# Mutating a nanobody against TsaE, one residue at a time

The target was the tRNA threonylcarbamoyladenosine biosynthesis protein TsaE from Fibrobacterota, or possibly one domain of it.

Target sequence: MVTITHSVEETRELGARFASEVKPGDVYALEGDLGAGKTEFVRGFSEALGADAPVKSPSFSIINIYSTSKFPVYHFDFYRLNDPSELSEIGFYEYLSSDGVCLIEWGTMFPDVLPENTRVIRFEDEGGDKRRIEYPQ

Starting nanobody sequence: QVQLQESGGGLVQAGGSLRLSCAASGSDVSDSTMGWYRQAPGKEREFVAAIASSGITKYADSVKGRFTISRDNAKNTVYLQMNSLKPEDTAVYYCAVVLLDYVLKVYWGQGTQVTVSS

Structure prediction before any mutation:
Amino acid sequence: MVTITHSVEETRELGARFASEVKPGDVYALEGDLGAGKTEFVRGFSEALGADAPVKSPSFSIINIYSTSKFPVYHFDFYRLNDPSELSEIGFYEYLSSDGVCLIEWGTMFPDVLPENTRVIRFEDEGGDKRRIEYPQ
Amino acid sequence: QVQLQESGGGLVQAGGSLRLSCAASGSDVSDSTMGWYRQAPGKEREFVAAIASSGITKYADSVKGRFTISRDNAKNTVYLQMNSLKPEDTAVYYCAVVLLDYVLKVYWGQGTQVTVSS
Repeated sequence: MVTITHSVEETRELGARFASEVKPGDVYALEGDLGAGKTEFVRGFSEALGADAPVKSPSFSIINIYSTSKFPVYHFDFYRLNDPSELSEIGFYEYLSSDGVCLIEWGTMFPDVLPENTRVIRFEDEGGDKRRIEYPQ
Repeated sequence: QVQLQESGGGLVQAGGSLRLSCAASGSDVSDSTMGWYRQAPGKEREFVAAIASSGITKYADSVKGRFTISRDNAKNTVYLQMNSLKPEDTAVYYCAVVLLDYVLKVYWGQGTQVTVSS
């Protein structure tokens, strides 16, 4: 399925729609270049669940954890990760097996670390504020 | 579905070079992350290198500076240039592609043997 968004606000609204349908334990891989809307999508998603902290990209920390009214949101960014063996040191596999929801920016870079049923969402910058977002129905 | 065919493996002396190719058929992979993995006898398969559709590359620490991953989308092909080969690089090398159709699907090639003699 493809959605075209025309503003940061519309990209956040798409994230909020996913939050209304998400189940505990779900894993999403977010693919796209820098600035393609991944973090804005996570912001809309997490804010719709009532996240307890401002959402920002965890590119240096690899993970940010947001407490919500329903379940925790584990926000990963693999952009600066070089070797997937580093993931065990931060407890990645324990988060995957938990009742939280994992949102993983650049998650398909190391696909063998992800569950087979991981949903993939693609983000493309189409210029200005326009983004093309492709996702499973 | 996609089919992956690796080629370019063989026997090489330590310090030598090989270039692996992986041709994809059945689907256009230009929007997909592609990668190389390897498995030595008695060991688990390990990550070697990956290249995103954007061109961003990642390398395992053990190969960084010696191996280069690249892609040619017109030929639907990913390459691994392996320089300064060591006996420890001896393994079956597998190509992988992630298709972005709905859920994560990783497709694997059949593998190509690389043997580095001392």

Residues are numbered sequentially along each chain, not by an antibody scheme. All structures and outcomes here were computed from a structural model, so they are plausible predictions that no measurement has checked.

## The site

The nanobody covered three neighboring areas of the target. At one side, target residues Y79 to P84 met CDR2 and the nearby framework. In the middle, a largely helical target stretch from T108 to D112 lay against binder T33, Y37, F47, K58, V98 and V106. At the other side, CDR3 ran along the target strand from N117 to R122 and reached target P136.

Each mutant carried one mutation and was compared with the reference, meaning the best design up to that point. The starting nanobody was the first reference.

## Y102→H

Binder Y102, in CDR3, rested against target P136 and was changed to histidine, a smaller and more polar ring. By the score, the mutant was level with the reference, so tyrosine stayed. H102 lay against the same proline, which suggested that either ring could supply this contact.

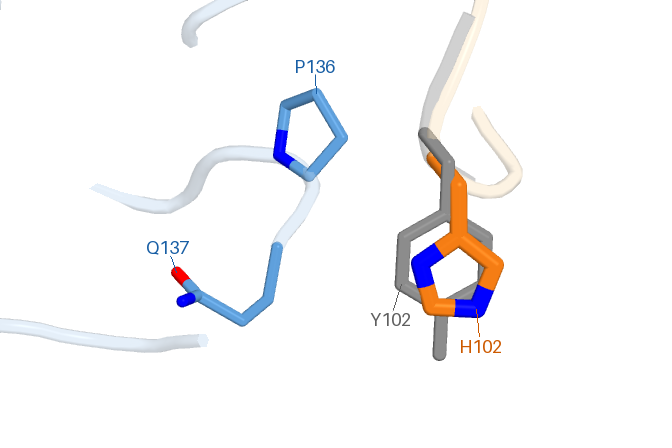
Y102→H beside target P136 and Q137, with the old side chain in gray, the new one in orange and target residues in blue. In every panel, a dashed line is a polar contact in that particular model; the text follows the consensus of the predictions, so the two can differ.

## L100→A

In CDR3, L100 touched V120 and R122 on the target strand. Alanine cut its side chain back to a methyl group. This mutant was superior by the score and became the reference.

A100 still met target V120 but no longer leaned on R122, while binder Y102 gained contact with target E134. The leucine may have been too bulky to let the loop settle against the strand. Giving up a contact can pay when a neighbor fits better as a result.

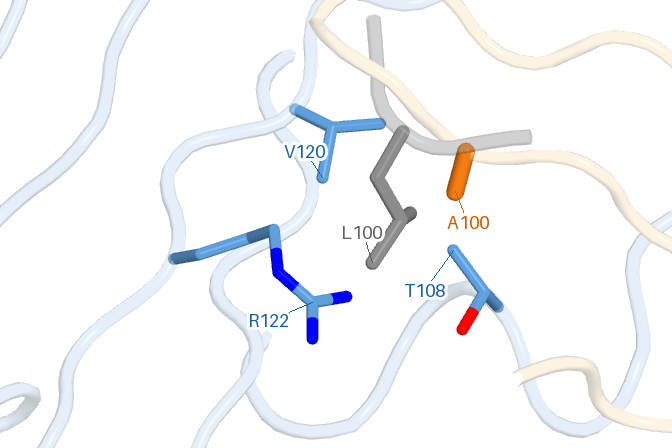
L100→A with target T108, V120 and R122.

## Y59→F

Y59, in CDR2, only grazed target N82 and D83. Removing its hydroxyl by mutation to phenylalanine left the score about where it was, and the change was not kept. F59 made the same faint contacts, so the hydroxyl probably contributed little to the interface.

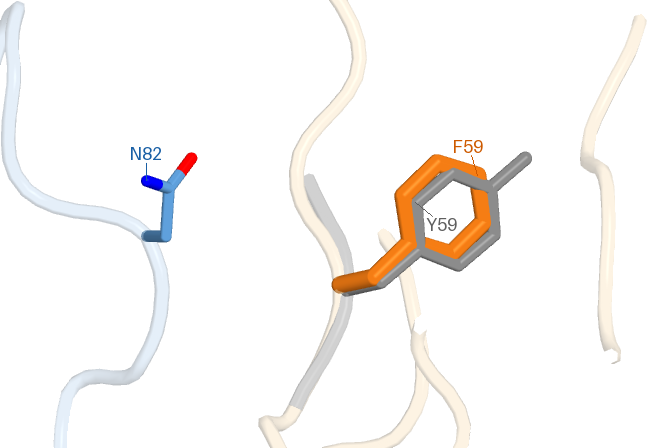
Y59→F near target N82.

## V103→I

The CDR3 residue V103 sat against target N117. Isoleucine kept its branched shape and added one carbon. The result was superior by the score, and I103 joined A100 in the reference.

The longer side chain held on to target N117 and also reached R119. Although arginine has a charged tip, its stem is hydrocarbon, and a little more nonpolar surface plausibly fitted this face of the strand better.

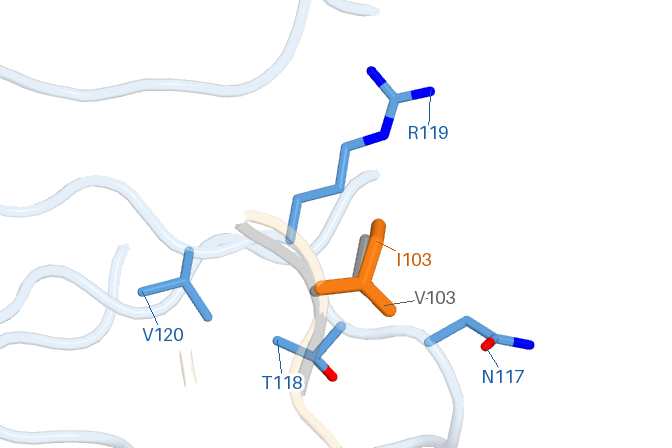
V103→I with target N117, T118, R119 and V120.

## I103→T

Binder I103, lying across target N117 and R119, was next replaced with the shorter, polar threonine. By the score this mutant was inferior, and isoleucine remained.

T103 lost both contacts and merely brushed target T118 and V120. Threonine is about the size of valine, which had reached target N117, so polarity may have mattered as well as length. Together, the three residues suggested a preference for a nonpolar side chain with enough reach.

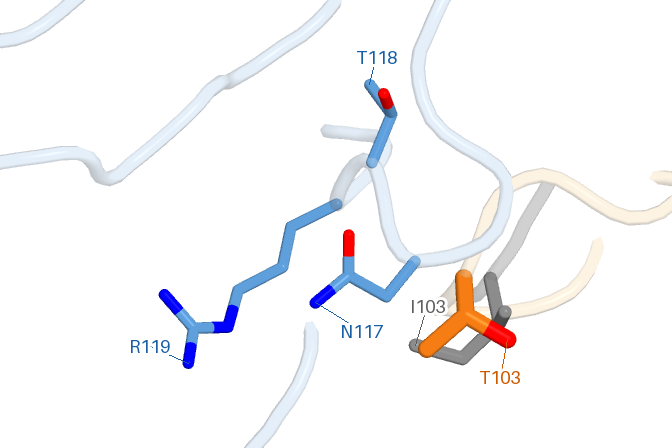
I103→T with target N117, T118 and R119.

## K58→R

K58, in CDR2, donated a hydrogen bond to the backbone of target Y79 and lay against target M109 and F110. Arginine preserved the positive charge on a longer side chain. The mutant proved far inferior by the score and was dropped.

R58 made the same hydrogen bond and touched the same residues, so the contacts did not explain the loss. One possibility is that its broad, flat guanidinium group fitted poorly in a space suited to lysine's compact tip.

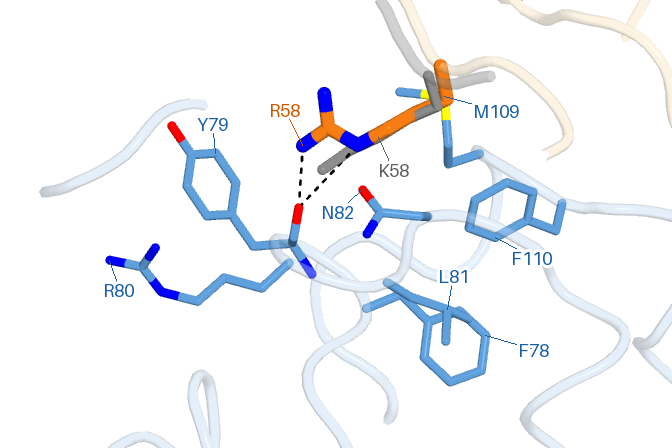
K58→R among target F78 to N82, M109 and F110.

## V98→I

Near the start of CDR3, V98 nestled against target T108 and P111. Lengthening it to isoleucine gave a design that was far inferior by the score, so valine was retained.

I98 touched target P111 but no longer T108. A larger residue that loses a contact may be crowded out of position, and there was probably little spare room against this helix. The same substitution had helped at binder position 103, which shows how much the surroundings matter.

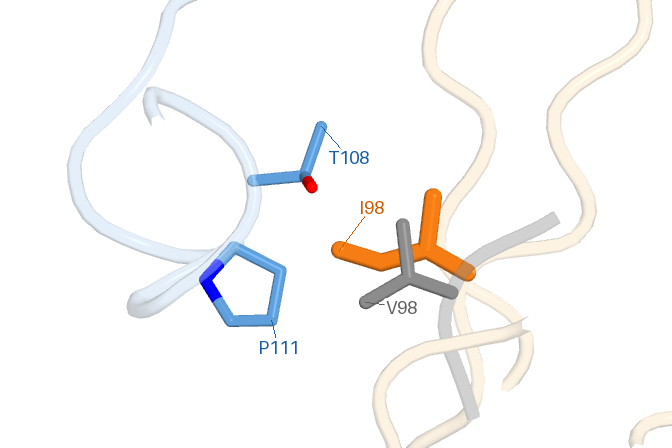
V98→I with target T108 and P111.

## Y59→L

In the current reference, binder Y59 had only a glancing contact with target N82. Leucine replaced its ring with a branched aliphatic chain. The score did not meaningfully separate the two designs, and the reference stood. L59 remained at the fringe of target N82, implying that the interface did not depend on an aromatic ring here.

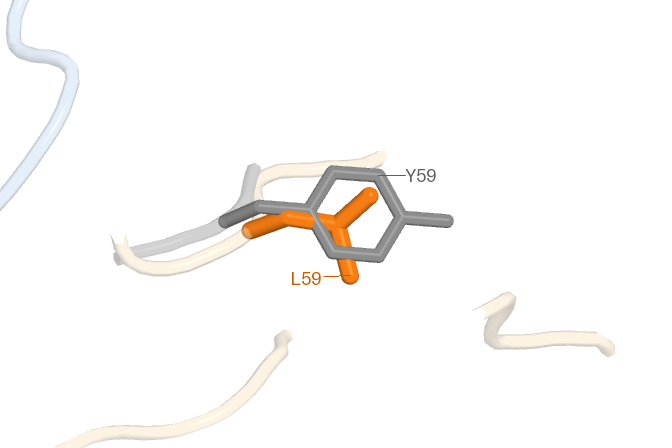
Y59→L, with no target residue near enough to be drawn.

## K58→P

Binder K58, with its hydrogen bond to the target Y79 backbone and its contacts with target M109 and F110, was changed to proline. This design was inferior by a wide margin in the score, and lysine stayed.

The mutant could not be placed reliably on the target, leaving no new contacts to interpret. Proline lacks both lysine's reach and its hydrogen-bond donor, and it may also have distorted the binder's backbone. Along with arginine, it pointed to a specific need for lysine's shape and chemistry.

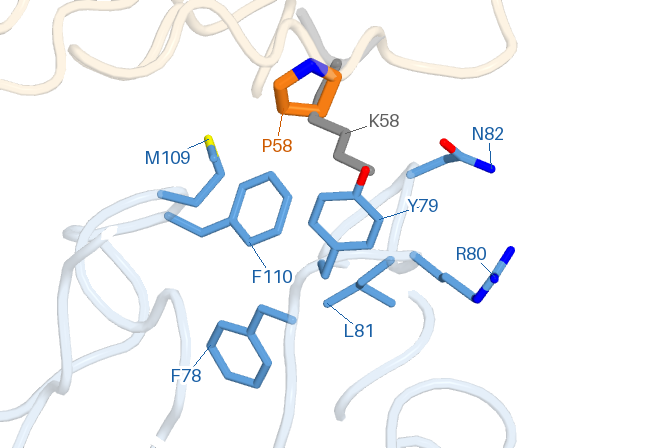
K58→P with target F78 to N82, M109 and F110.

## T33→Y

T33, in CDR1, touched target M109. Tyrosine put a large aromatic ring in place of this small side chain. By the score the mutant was far inferior, and it was discarded.

No trustworthy arrangement of the complex emerged. A reasonable guess is that the ring could not be accommodated so close to the target helix, although one substitution could not distinguish crowding from the loss of something particular to threonine.

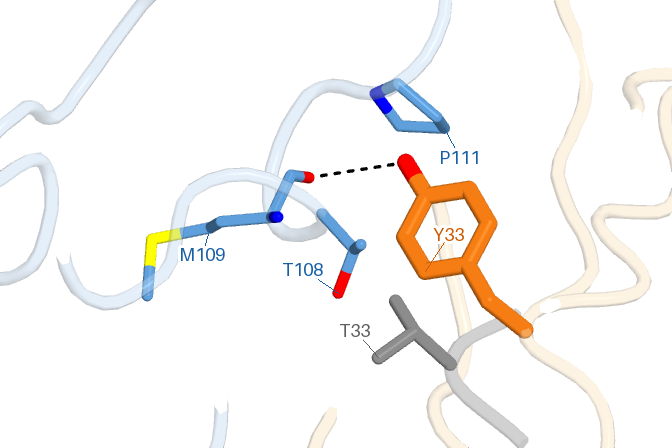
T33→Y with target T108, M109 and P111.

## Y59→H

Binder Y59, still just skimming target N82, was exchanged for histidine. The mutant scored on a par with the reference and was not adopted. H59 was equally marginal to target N82, and its ring nitrogens apparently found no useful partner.

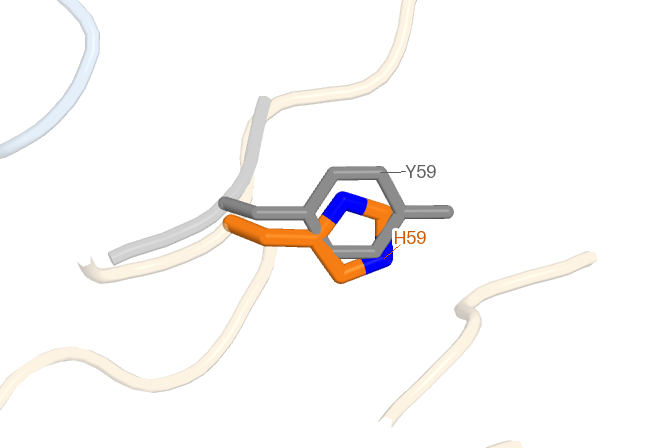
Y59→H, with no target residue within drawing distance.

## L104→M

The side chain of CDR3 residue L104 lay among target T108, P111 and T118, while its backbone was hydrogen-bonded to that of T118. Methionine offered a longer, unbranched chain. It was superior by the score and was carried forward with A100 and I103.

M104 preserved all those interactions and added target L114, which leucine had touched in the starting design but not in the latest reference. Methionine's flexibility probably let it fill the space between the target's helix and strand without disturbing the backbone pairing.

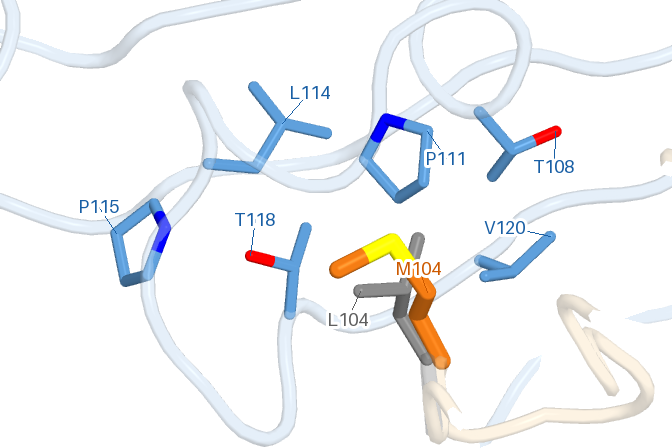
L104→M among target T108, P111, L114, P115, T118 and V120.

## Y59→R

In the new reference, binder Y59 lightly brushed target N82 and D83. Arginine introduced a positive charge near that aspartate. The score was essentially unchanged, and tyrosine was kept. R59 made only faint contact with target N82 and formed no salt bridge to D83, perhaps because this position did not point the side chain toward it.

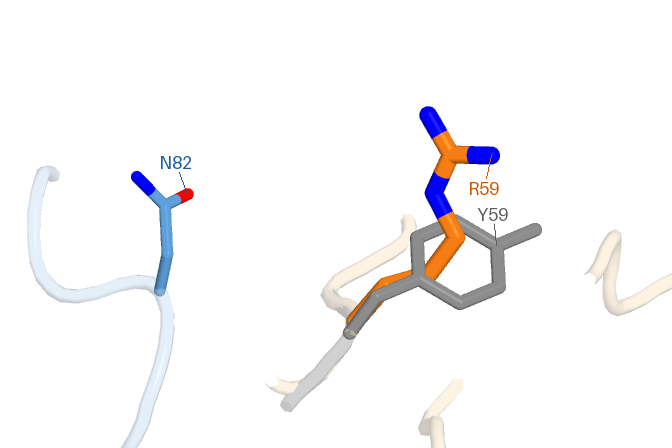
Y59→R near target N82.

## K105→L

K105, in CDR3, made slight contact with target N117. Leucine removed its charge. The mutant was neither superior nor inferior by the score, so the reference was unchanged.

L105 was just as peripheral to target N117, suggesting that this side chain did little at the interface. Binder I103 also lost its contact with target R119 at no evident cost, a reason not to attribute isoleucine's earlier benefit to that contact alone.

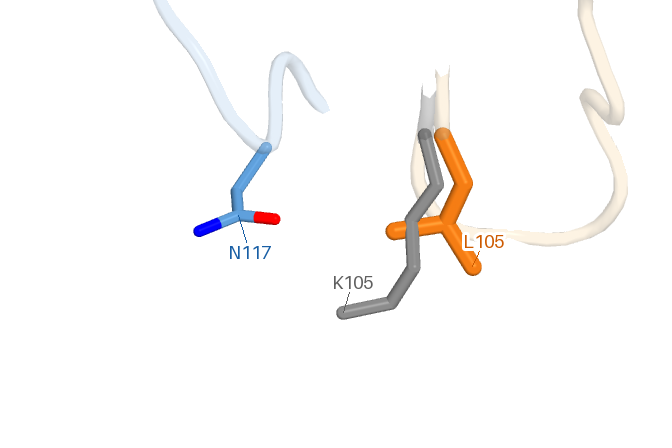
K105→L near target N117.

## V98→F

Binder V98, seated against target T108 and P111, was changed to the much larger phenylalanine. The score placed this mutant as far inferior, and valine again remained.

The model gave no dependable placement of the nanobody. Since isoleucine and phenylalanine had both been very costly, the simplest inference was a tight size limit at this position, which extra hydrophobic surface could not offset.

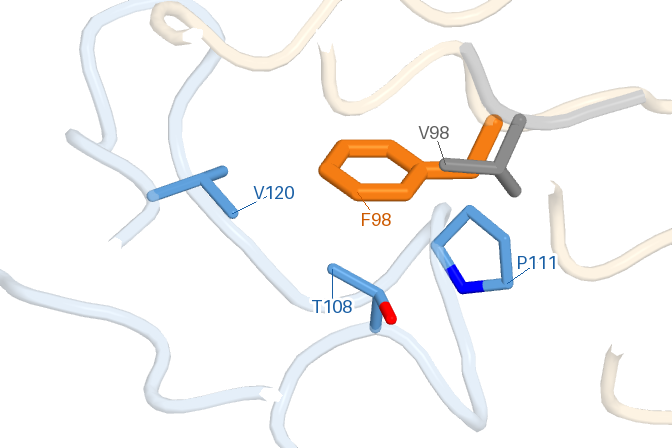
V98→F with target T108, P111 and V120.

## Y59→H alongside M104

Histidine was tried again in place of binder Y59, which grazed target N82 and D83 in the reference containing M104. The two designs were about even by the score, and the mutation was not retained.

H59 kept only a light touch on target N82. Phenylalanine, leucine, histidine and arginine had now all been neutral here, as expected of a side chain that hardly engages the target.

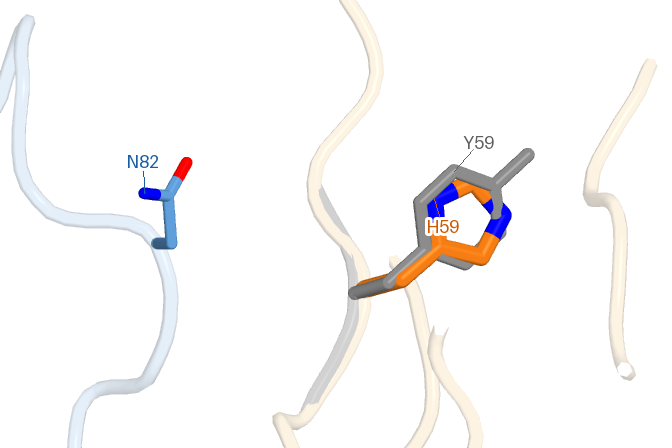
Y59→H near target N82.

## Y102→V

By this stage, binder Y102 lay against target E134, Y135 and P136 and shared a backbone hydrogen bond with target V120. Valine replaced its ring with a small branched group. The mutant roughly tied with the reference by the score, and tyrosine stayed.

V102 kept the hydrogen bond and the same neighbors. Elsewhere, binder M104 gained a backbone hydrogen bond with target N117, while binder I56 lost contact with target W106 and binder A100 with target V120. These shifts may have balanced out. With histidine also tolerated, position 102 seemed to depend more on where its backbone lay than on its side chain.

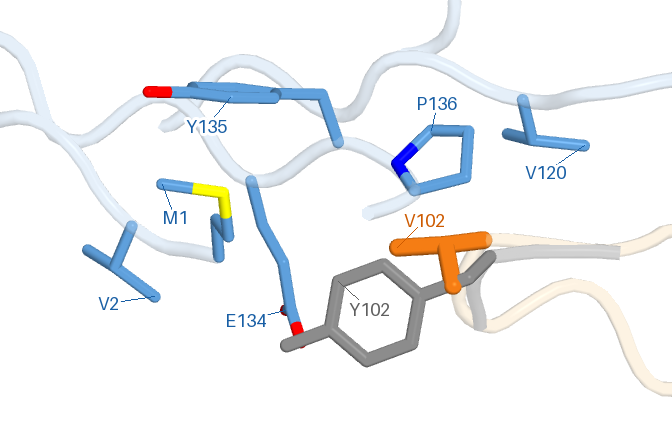
Y102→V with target M1, V2, V120, E134, Y135 and P136.

## I56→Q

I56, in CDR2, leaned on target W106. Glutamine substituted a flexible chain ending in a polar amide. The mutant was inferior by the score and was set aside.

Q56 only skimmed target Y79, W106 and M109, and a new contact between binder A100 and target T108 did not make up the difference. These aromatic and sulfur-containing neighbors probably suited a nonpolar residue better. Because Y102→V had lost the target W106 contact without penalty, the cost may have come partly from placing an amide there with no hydrogen-bond partner.

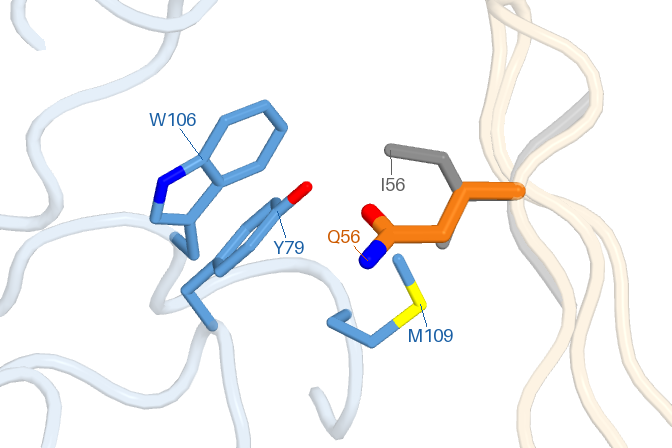
I56→Q with target Y79, W106 and M109.

## The best design

The best design was L100→A/V103→I/L104→M. It was far superior to the starting nanobody by the score, and its interface was predicted with confidence. All three mutations lay in CDR3, and each had improved on the reference when added.

Final nanobody sequence: QVQLQESGGGLVQAGGSLRLSCAASGSDVSDSTMGWYRQAPGKEREFVAAIASSGITKYADSVKGRFTISRDNAKNTVYLQMNSLKPEDTAVYYCAVVLADYIMKVYWGQGTQVTVSS

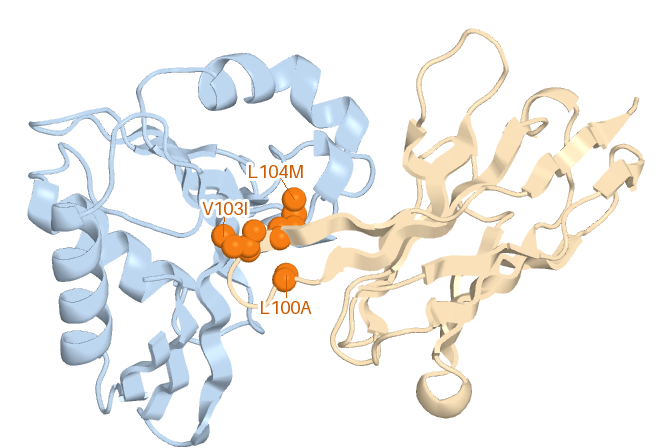
The whole final complex, with the target in pale blue, the binder in pale orange and the side chains of L100→A/V103→I/L104→M as orange spheres.

## What this target wants from a binder

The predictions favored a CDR3 that paired with the target strand through backbone hydrogen bonds, from binder position 102 to target V120 and from binder position 104 to target T118. The gains came from fitting side chains around that pairing: a small residue at 100, a nonpolar one with isoleucine's reach at 103, and a flexible hydrophobic one at 104 extending toward target L114.

Against the target's central helix and the adjacent loops, the predictions favored the original binder residues. These were a small threonine at 33 on target M109, valine at 98 on target T108 and P111, nonpolar isoleucine at 56 beside target W106, and lysine at 58, which in the final model hydrogen-bonded to the backbones of target Y79 and L81. The framework also took part, though it was not tested by mutation: binder F47 met target P84 and F110, and binder Y37, R45 and W108 gathered around target D112, with R45 forming a salt bridge.

Binder positions 59, 102 and 105 tolerated the substitutions tried but gained nothing from them. For predicted binding, the changes to avoid were added bulk at 33 or 98, polar residues at 56 or 103, and replacement of K58, even by arginine.